Side-chain preferences of a minibinder against a phosphonate metabolism protein

This site on a phosphonate metabolism protein from Hyphomicrobiales mixes charged side chains, aromatic rings and exposed backbone. A binder must cover the nonpolar surface while supplying partners for the polar groups it shields from water. All structures and effects described here are computed, not measured.

Target sequence: MPQRFAIYYAPDIHEALWDRATIWLGRDPARVTFFEGGVAGIERTRLLNLTQSAGRYGFHATIKPPMALAEGQDETQLRAAIADFAASAAPVTLGPLQVADLDGFLALVPKADNPDIEDFAARVVTHFEPFRAPLDSASRSARAANGLSDRQLELLDAYGYPYVLDQFRFHMTLTDRLGPEDRTDLLEAAQIWFGPVLDTPVVLDRLALYHEPESGTPFRHVGEFALKDVPRV

Starting binder, with 72 residues and three helices: NEEERAVLLFQFRELLLAHPKMSREEVIRRFREFVKRNVSSISRREYEELLAEMLDFHERGKEQAKIGDLIN

In silico complex, binder last:
């Protein structure tokens, strides 16, 4: 299975939000780390079992979903294109985030709607579409079997992913899908754990390149690209 | 103890994540070697329970790789 690349939002890896998220997930995609001990009253082993998929991706928000590269494209070309895009793109206010239950999994989401978020994500999806290889039929079938609307199936066929454009919802995944008891426990824990860092409004001020070296392996945070007029520290 | 068990299992889970295509037989073999290197004593029942947890984790990881993009 070919390698894949994704264009994500991730906060600066030195910020408190990043630190809290990597401890929660039990993995930092930017470096080799070890995490021990429970988090907000949840035992480490239990949390790892309930964040297995989220931990494989690492903390992020999807802007352009993971894709194999089209023939004639490579990582160097992709990096250069992301840098060019970022240099001319204004940061987008996300505002304060909150913990939310999104149809059975927990994520951080903006407290208030801002159409600029959806507009920015749509620009990225369409701008980078030439880099995307088509989905194979097995991958398409697996995604289609998830109760998608007609519109979402249309987008799946056009972009390889159903939750783009008018179907996009900004979120930063914290857990896998949870049963009712785990959902109650982890919602309380996530509110305790993230609460101190979520009072500070967040800005989409950078893009990150994530790399899946081989299908099913952990993603790595391999590049960061500051948006226009954002200082690099 | 429970904290020591958690640390040990965390390390083996990282190995499984890095090798999602590893066969059941290879998981069993690597888990045996891992326990020999890292655990001075373990009951047969505890060993079998931990191995079952690791095999289940590995199989879930294979399944999640197919559609994980939709949540993440």
């Amino acid at each position: 299975m070919p390698q894949r690349f994704a264009i994500y939002y991730a906060p600066d890896i030195h910020e408190a939000l990043w630190d809290r998220a990597t401890i929660w997930l039990g993995r930092d995609p930017a470096r080799v780390t070890f995490f021990e001990g429970g988090v907000a009253g949840i035992e480490r082993t239990r949390l790892l079992n309930l964040t297995q998929s989220a931990g494989r991706y690492g903390f992020h928000a999807t802007i352009k979903p993971p894709m194999a590269l089209a023939e004639g494209q490579d990582e160097t070309q992709l990096r250069a294109a992301i840098a060019d895009f970022a240099a001319s793109a204004a940061p987008v206010t996300l505002g304060p985030l909150q913990v939310a239950d999104l149809d059975g999994f927990l994520a951080l989401v903006p407290k208030a709607d801002n159409p600029d978020i959806e507009d920015f994500a749509a620009r990225v999806v369409t701008h980078f579409e030439p880099f995307r290889a088509p989905l194979d039929s097995a991958s398409r079938s697996a995604r289609a079997a998830n109760g998608l609307s007609d519109r979402q199936l249309e987008l799946l066929d056009a972009y390889g992913y159903p939750y783009v454009l008018d179907q996009f919802r900004f979120h930063m995944t914290l857990t896998d899908r949870l049963g009712p008891e785990d959902r109650t426990d982890l919602l309380e824990a996530a509110q305790i754990w993230f609460g101190p860092v979520l009072d500070t409004p967040v800005v989409l001020d950078r893009l990150a390149l994530y790399h899946e070296p081989e299908s099913g392996t952990p993603f790595r945070h391999v590049g960061e690209f500051a948006l226009k007029d954002v200082p690099r520290v | 103890n429970e904290e020591e068990r958690a640390v040990l299992l965390f390390q083996f889970r990282e190995l499984l994540l890095a090798h999602p295509k590893m066969s059941r037989e290879e998981v069993i073999r690597r888990f045996r070697e891992f326990v020999k290197r890292n655990v001075s004593s373990i009951s047969r029942r505890e060993y079998e329970e931990l191995l079952a947890e690791m095999l289940d984790f590995h199989e879930r990881g294979k399944e999640q790789a197919k559609i994980g993009d939709l949540i993440n």

Each mutant is made from the best design so far, called the parent sequence, and compared with it. Mutated residues always belong to the binder, and their contact partners to the target.

The first mutant combines Ala18Gly, Val27Phe and Ile67Tyr. Ala18 grazes target Thr217 and Pro218, Val27 has no stable partner, and Ile67 rests on Ala142. Predicted affinity comes out ahead of the starting design, and all three mutations are kept. Gly18 forms a backbone hydrogen bond with Thr217, and Tyr67 lies against Arg177. Glycine's flexibility and the ring's broad face may both contribute.

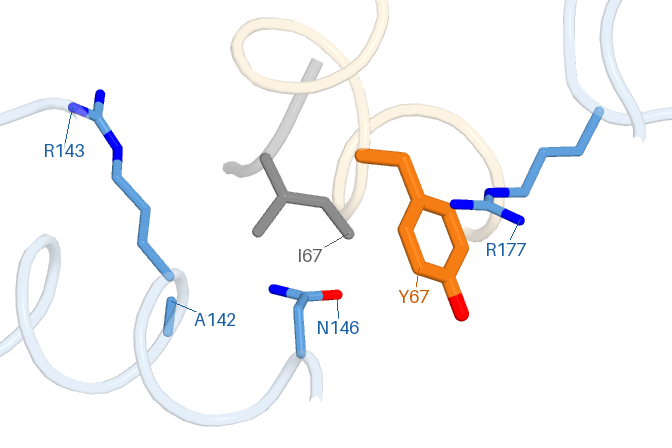
Ile67Tyr, with the old side chain gray, the new one orange, and target Ala142, Arg143 and Arg177 blue. Each close-up shows one of several predicted models, with close polar atoms joined by dashes; the text goes by what most predictions agree on, which may be fewer bonds.

Glu14Ile, Pro20Ser and Asn72Val follow. Glu14 touches target Phe34 and Pro20 touches Gly216, while the terminal Asn72 hydrogen-bonds to Ser53 and, through its backbone, to His60 and Thr62. Computed affinity decreases. Ile14 still meets Phe34, but Ser20 disengages and Val72 makes only glancing contact, which suggests that a polar anchor is lost.

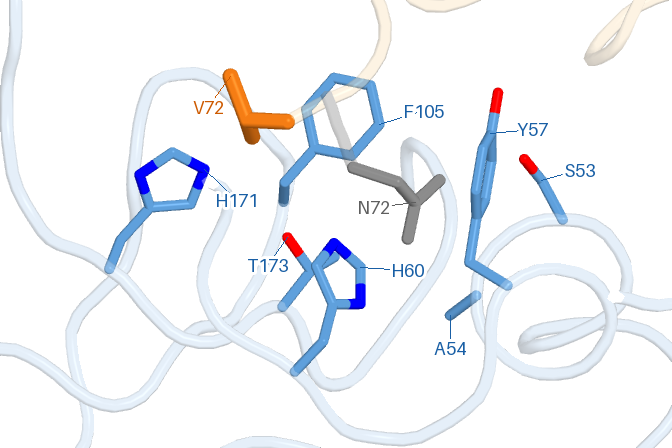
Asn72Val near target Ser53, His60 and Thr173.

Arg13Tyr, Arg60Asn and Asn72Ile change the same terminus along with Arg13, which touches target Leu48, and Arg60, which hydrogen-bonds to the backbone of Asn49 and Arg177. The set is predicted to be highly detrimental to binding. The binder cannot be placed reliably, so no contacts explain the loss.

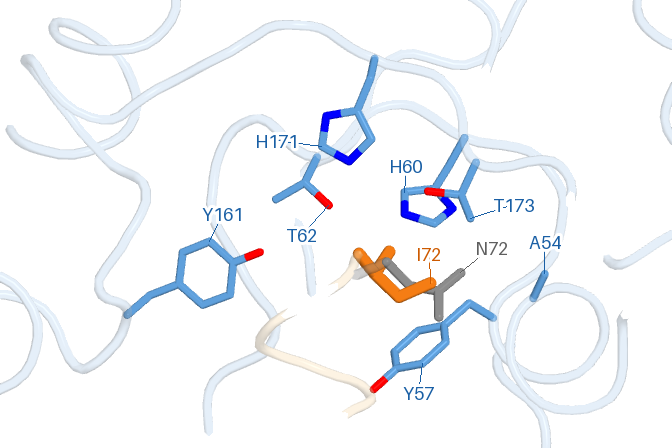
Asn72Ile with target Tyr57, His60 and Thr62.

In the Phe10Ile, Gln64Trp and Asn72His mutant, the outgoing Phe10 rests on target Glu36, and Gln64 lies against Asp176 and bonds to the Arg177 backbone. The mutations appear to impair modelled binding severely. Again no dependable pose emerges, leaving the cause open.

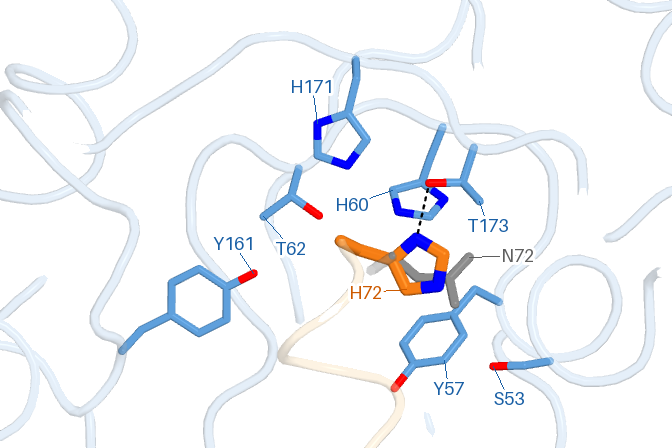
Asn72His with target Ser53, Tyr57 and His60.

Phe10Trp and Gln64Tyr are next combined with Asp69Gln. Asp69 forms salt bridges with target Arg4 and Arg143 and hydrogen-bonds to Tyr57. This mutant is expected to bind far less tightly than the parent sequence. Removing a charge held by arginines is plausibly costly, but the pose is too uncertain to confirm this.

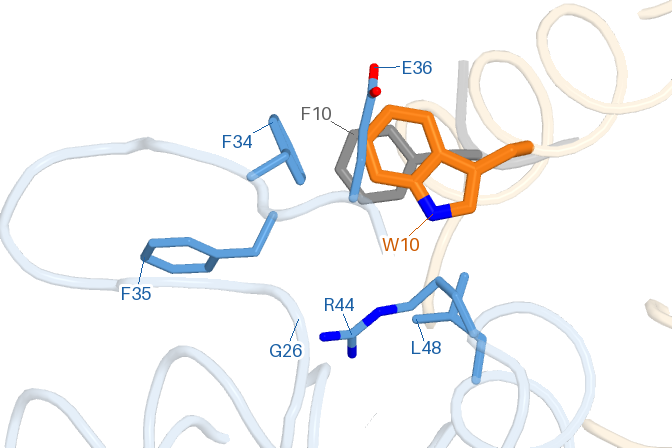
Phe10Trp with target Phe34, Glu36 and Leu48.

Ala6Gln, Leu9Tyr and Ile71Arg alter both ends of the binder. Ala6 and Leu9 have little or no contact, whereas Ile71 meets target Phe105 and Arg177 and bonds through its backbone to His171 and Thr173. Predicted binding is on par with the parent sequence, which is retained. Tyr9 reaches Thr45 and Leu48, and Arg71 keeps Phe105 and Thr173 while bonding to the Leu102 backbone. Gains and losses may cancel.

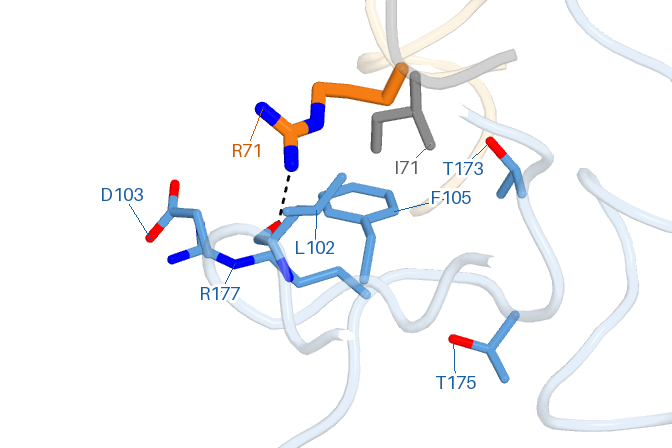
Ile71Arg near target Leu102, Phe105 and Thr173.

Among Glu53Arg, Phe57Tyr and Lys66Thr, only Phe57 starts with substantial contact, covering target Leu48, Asn49 and Gln52. Computed affinity comes out behind the parent sequence. Tyr57 retains a backbone bond to Gln52 but loses the packing, and the new contacts of Thr66 with Ala142 and Arg143 apparently do not compensate.

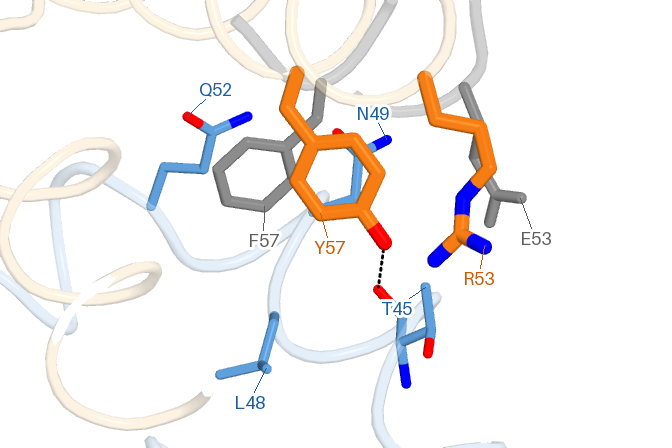
Phe57Tyr and Glu53Arg beside target Thr45, Leu48, Asn49 and Gln52.

Glu4Lys, Phe12His and His19Tyr replace two residues without stable partners and His19, which brushes target Gly216. Predicted affinity increases, and this becomes the parent sequence. The binder shifts, bringing His12 onto target Phe34 and Leu48, binder Leu16 onto Phe34, and binder Arg5 into a salt bridge with Glu36. Lys4 and Tyr19 hardly touch the target, so the gain probably reflects a reseated first helix.

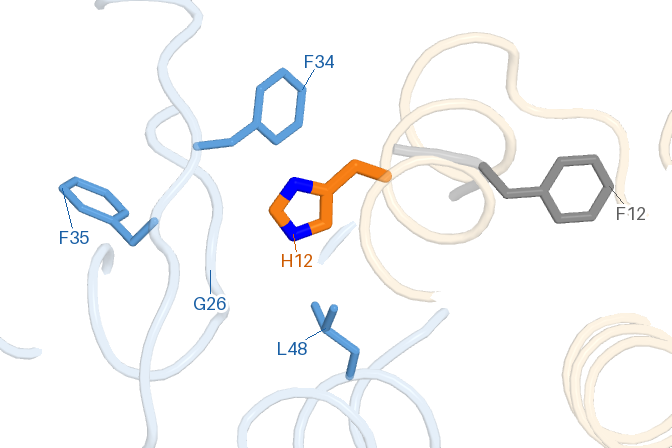
Phe12His near target Phe34 and Leu48, with the old binder laid onto the new pose.

His12Phe, Gly18Ala and Gly68Ala then replace that histidine and two glycines, which lightly touch the target's Gly216 to Pro218 loop and its Ser53 and Tyr57, respectively. The combination is predicted to be strongly detrimental. The alanines meet Pro218 and Tyr57, but the pose moves, Phe12 disengages and the Glu36 salt bridge disappears. This is consistent with His12 helping to seat the helix, although its effect is not isolated.

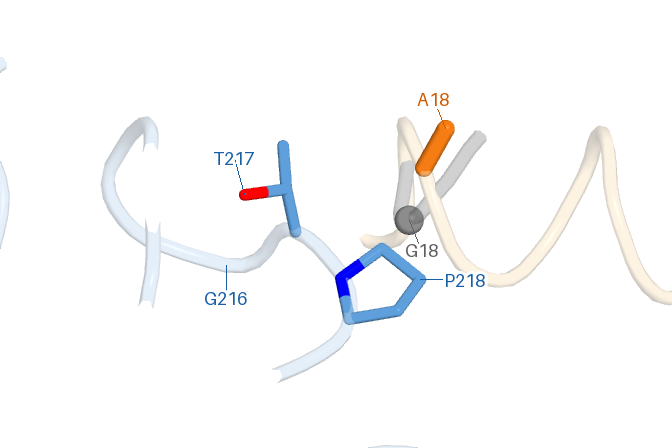
Gly18Ala beside target Gly216, Thr217 and Pro218.

Leu15Ser, Arg60Gly and Ile71Trp act on the leucine touching target Gln52, the arginine linking Asn49 and Arg177, and the isoleucine on Phe105. They appear to weaken modelled binding greatly. Ser15 and Gly60 are probably too small to reach as their predecessors do, and Trp71 stays on Phe105 but gives up Arg177 and His171.

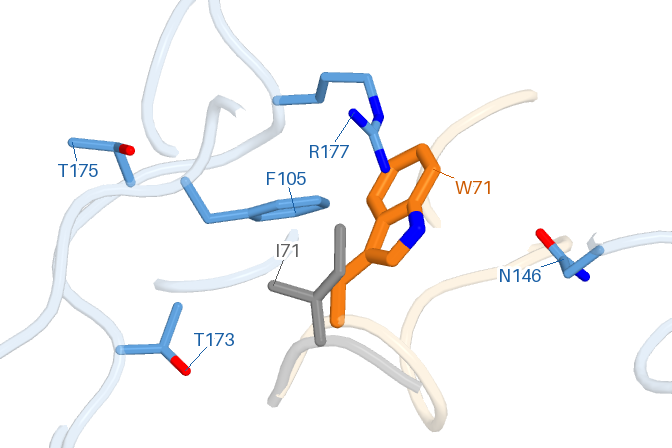
Ile71Trp near target Phe105, Thr173 and Arg177.

Phe57Asn and Asp69Leu remove the ring on target Leu48, Asn49 and Gln52 and the carboxylate paired with Arg4 and Arg143. The mutant is expected to bind less tightly than the parent sequence. Asn57 hydrogen-bonds to Asn49, while Leu69 merely rests against Arg143. The lost salt bridges and hydrogen bonds at position 69 are a likely cost.

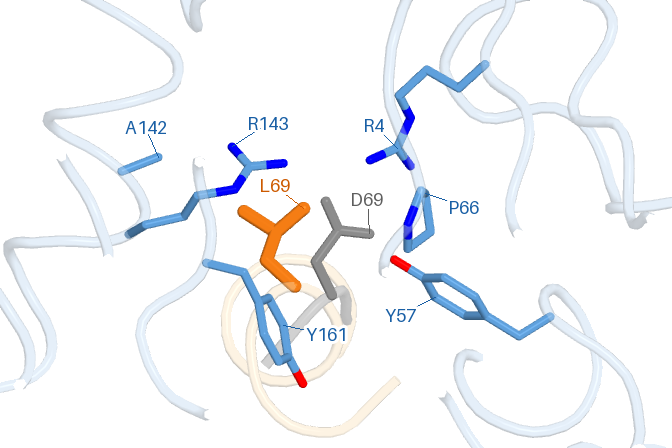
Asp69Leu among target Arg4, Tyr57 and Arg143.

Leu16Trp, Gly18Phe and Asn72Met replace the leucine on target Phe34, the glycine near Thr217 and the asparagine bonded to Ser53. Predicted binding is weaker than that of the parent sequence. Trp16 spreads over Arg27, Phe34, Gly55 and Pro218, but Phe18 finds no partner and Met72 packs without the Ser53 bond. Added nonpolar surface seems a poor substitute for the original fit.

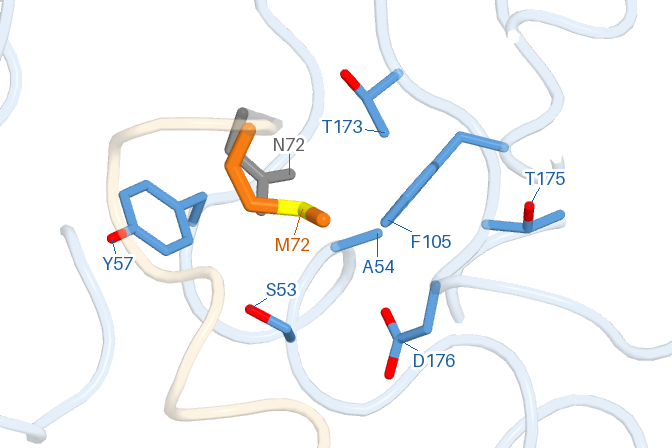
Asn72Met near target Ser53, Ala54, Tyr57 and Thr173.

Arg5Tyr, Leu17Val and Ile71Trp affect the salt bridge to target Glu36, a marginal contact with Thr217 and Pro218, and the packing on Phe105. Computed affinity falls behind the parent sequence. Tyr5 only grazes Glu36, and Trp71 gains Asp103 but again loses His171 and Arg177. Either the missing charge or the bulky indole could be responsible.

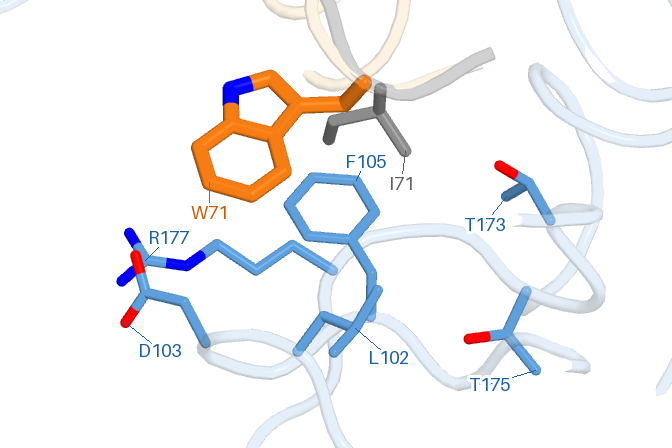
Ile71Trp near target Asp103, Phe105 and Thr173.

Leu16Glu, Arg32Glu and Glu46Arg change the leucine on target Phe34 and reverse two charges that lack stable partners. Predicted affinity rises, and all three mutations are carried forward. Glu16 forms a salt bridge with Arg27, while binder Leu8 and Leu9 take over Phe34. The new ion pair is a plausible cause, though positions 32 and 46, still out of contact, could act indirectly.

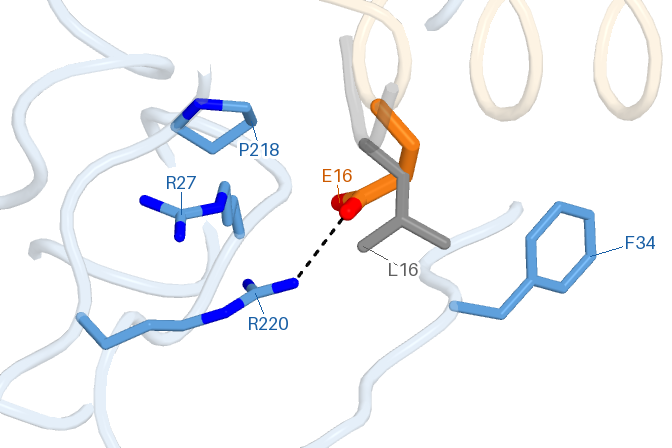
Leu16Glu near target Arg27 and Phe34.

Tyr19Trp, Arg60Asn and Gln64Glu come next. In this parent sequence, Tyr19 hydrogen-bonds to target Ser53 and Gly216, Arg60 pairs with Asp182, and Gln64 bonds to the Arg177 backbone. The set is predicted to be very harmful to binding. Trp19 only packs against Gln52, and Asn60 scarcely reaches the target. Glu64 gains a salt bridge with Arg177 but sits near Asp176, so repulsion may compound the lost bonds.

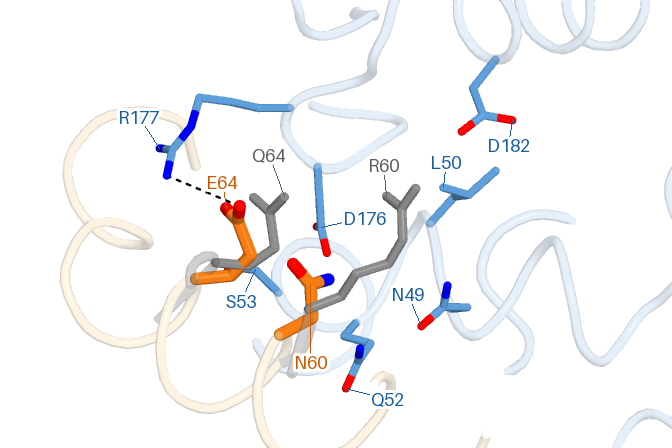
Gln64Glu and Arg60Asn near target Asn49, Asp176, Arg177 and Asp182.

Leu8Phe, Phe57Tyr and Arg60Gly replace the leucine on target Phe34, Glu36 and Arg44, the ring on Asn49 and Gln52, and the partner of Asp182. Modelled binding appears sharply impaired. Phe8 remains well packed and Tyr57 preserves the old contacts, so suspicion falls mainly on the loss of Arg60.

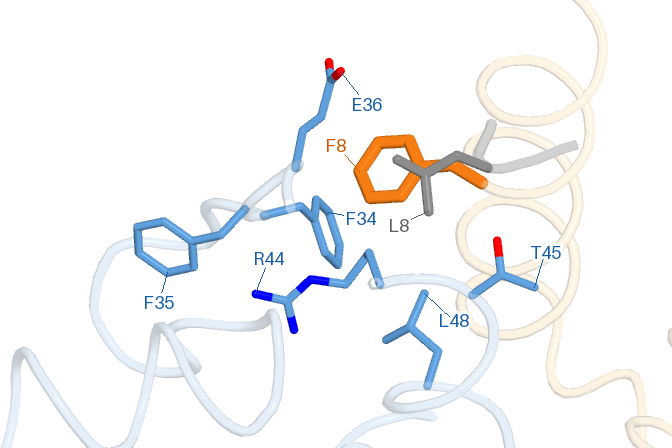
Leu8Phe among target Phe35, Glu36, Arg44 and Leu48.

Glu14Met and Tyr19His replace a glutamate that now has no stable partner and the tyrosine engaging target Ser53, Arg56 and Gly216. The mutant is expected to bind more tightly than the parent sequence, and both mutations are kept. His19 hydrogen-bonds to Gln52, binder Arg60 regains the Asn49 backbone, and Met14 stays out of contact. Other bonds are lost, so the contacts do not fully explain the gain.

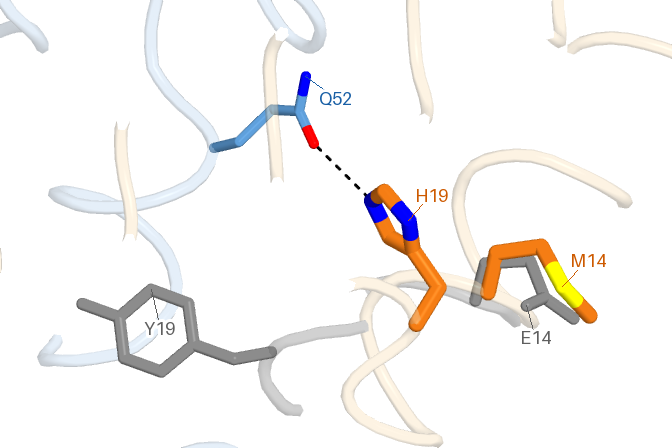
Tyr19His and Glu14Met with target Gln52, the old binder laid onto the new pose.

This last mutant is the best overall, with a confidently modelled interface and far better predicted binding than the start. It carries Glu4Lys, Phe12His, Glu14Met, Leu16Glu, Ala18Gly, Val27Phe, Arg32Glu, Glu46Arg and Ile67Tyr.

Final sequence: NEEKRAVLLFQHRMLELGHPKMSREEFIRRFEEFVKRNVSSISRRRYEELLAEMLDFHERGKEQAKYGDLIN

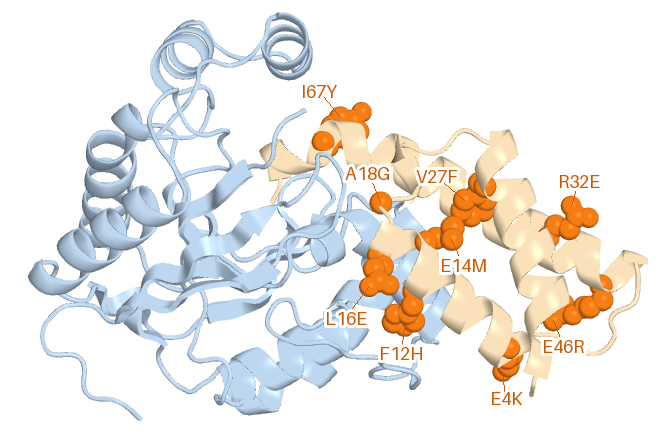
The final complex, with the target pale blue, the binder pale orange, and side chains that differ from the start as orange spheres.

Because the mutations come in groups, preferences at single positions remain inferences. The predictions favor a binder anchored by its C-terminal end, with acidic Asp69 between target Arg4 and Arg143, nonpolar Leu70 on Pro162 and Tyr163, Ile71 on Phe105, and the amide of Asn72 at Ser53. Earlier in the third helix, they favor aromatic Phe57 on target Asn49 and Gln52, the long hydrogen-bond donor Arg60, neutral Gln64 beside target Asp176, and Tyr67 against target Arg177.

On the binder's first helix and loop, they favor Arg5 opposite target Glu36, Leu8, Leu9 and His12 around target Phe34, and glycine at position 18. Glu16 accompanies a gain, although its salt bridge is not among the final contacts. They disfavor shortening Arg60, neutralizing Asp69, replacing Asn72 or Phe57, and placing tryptophan at position 71 or an aromatic or acidic side chain at position 64.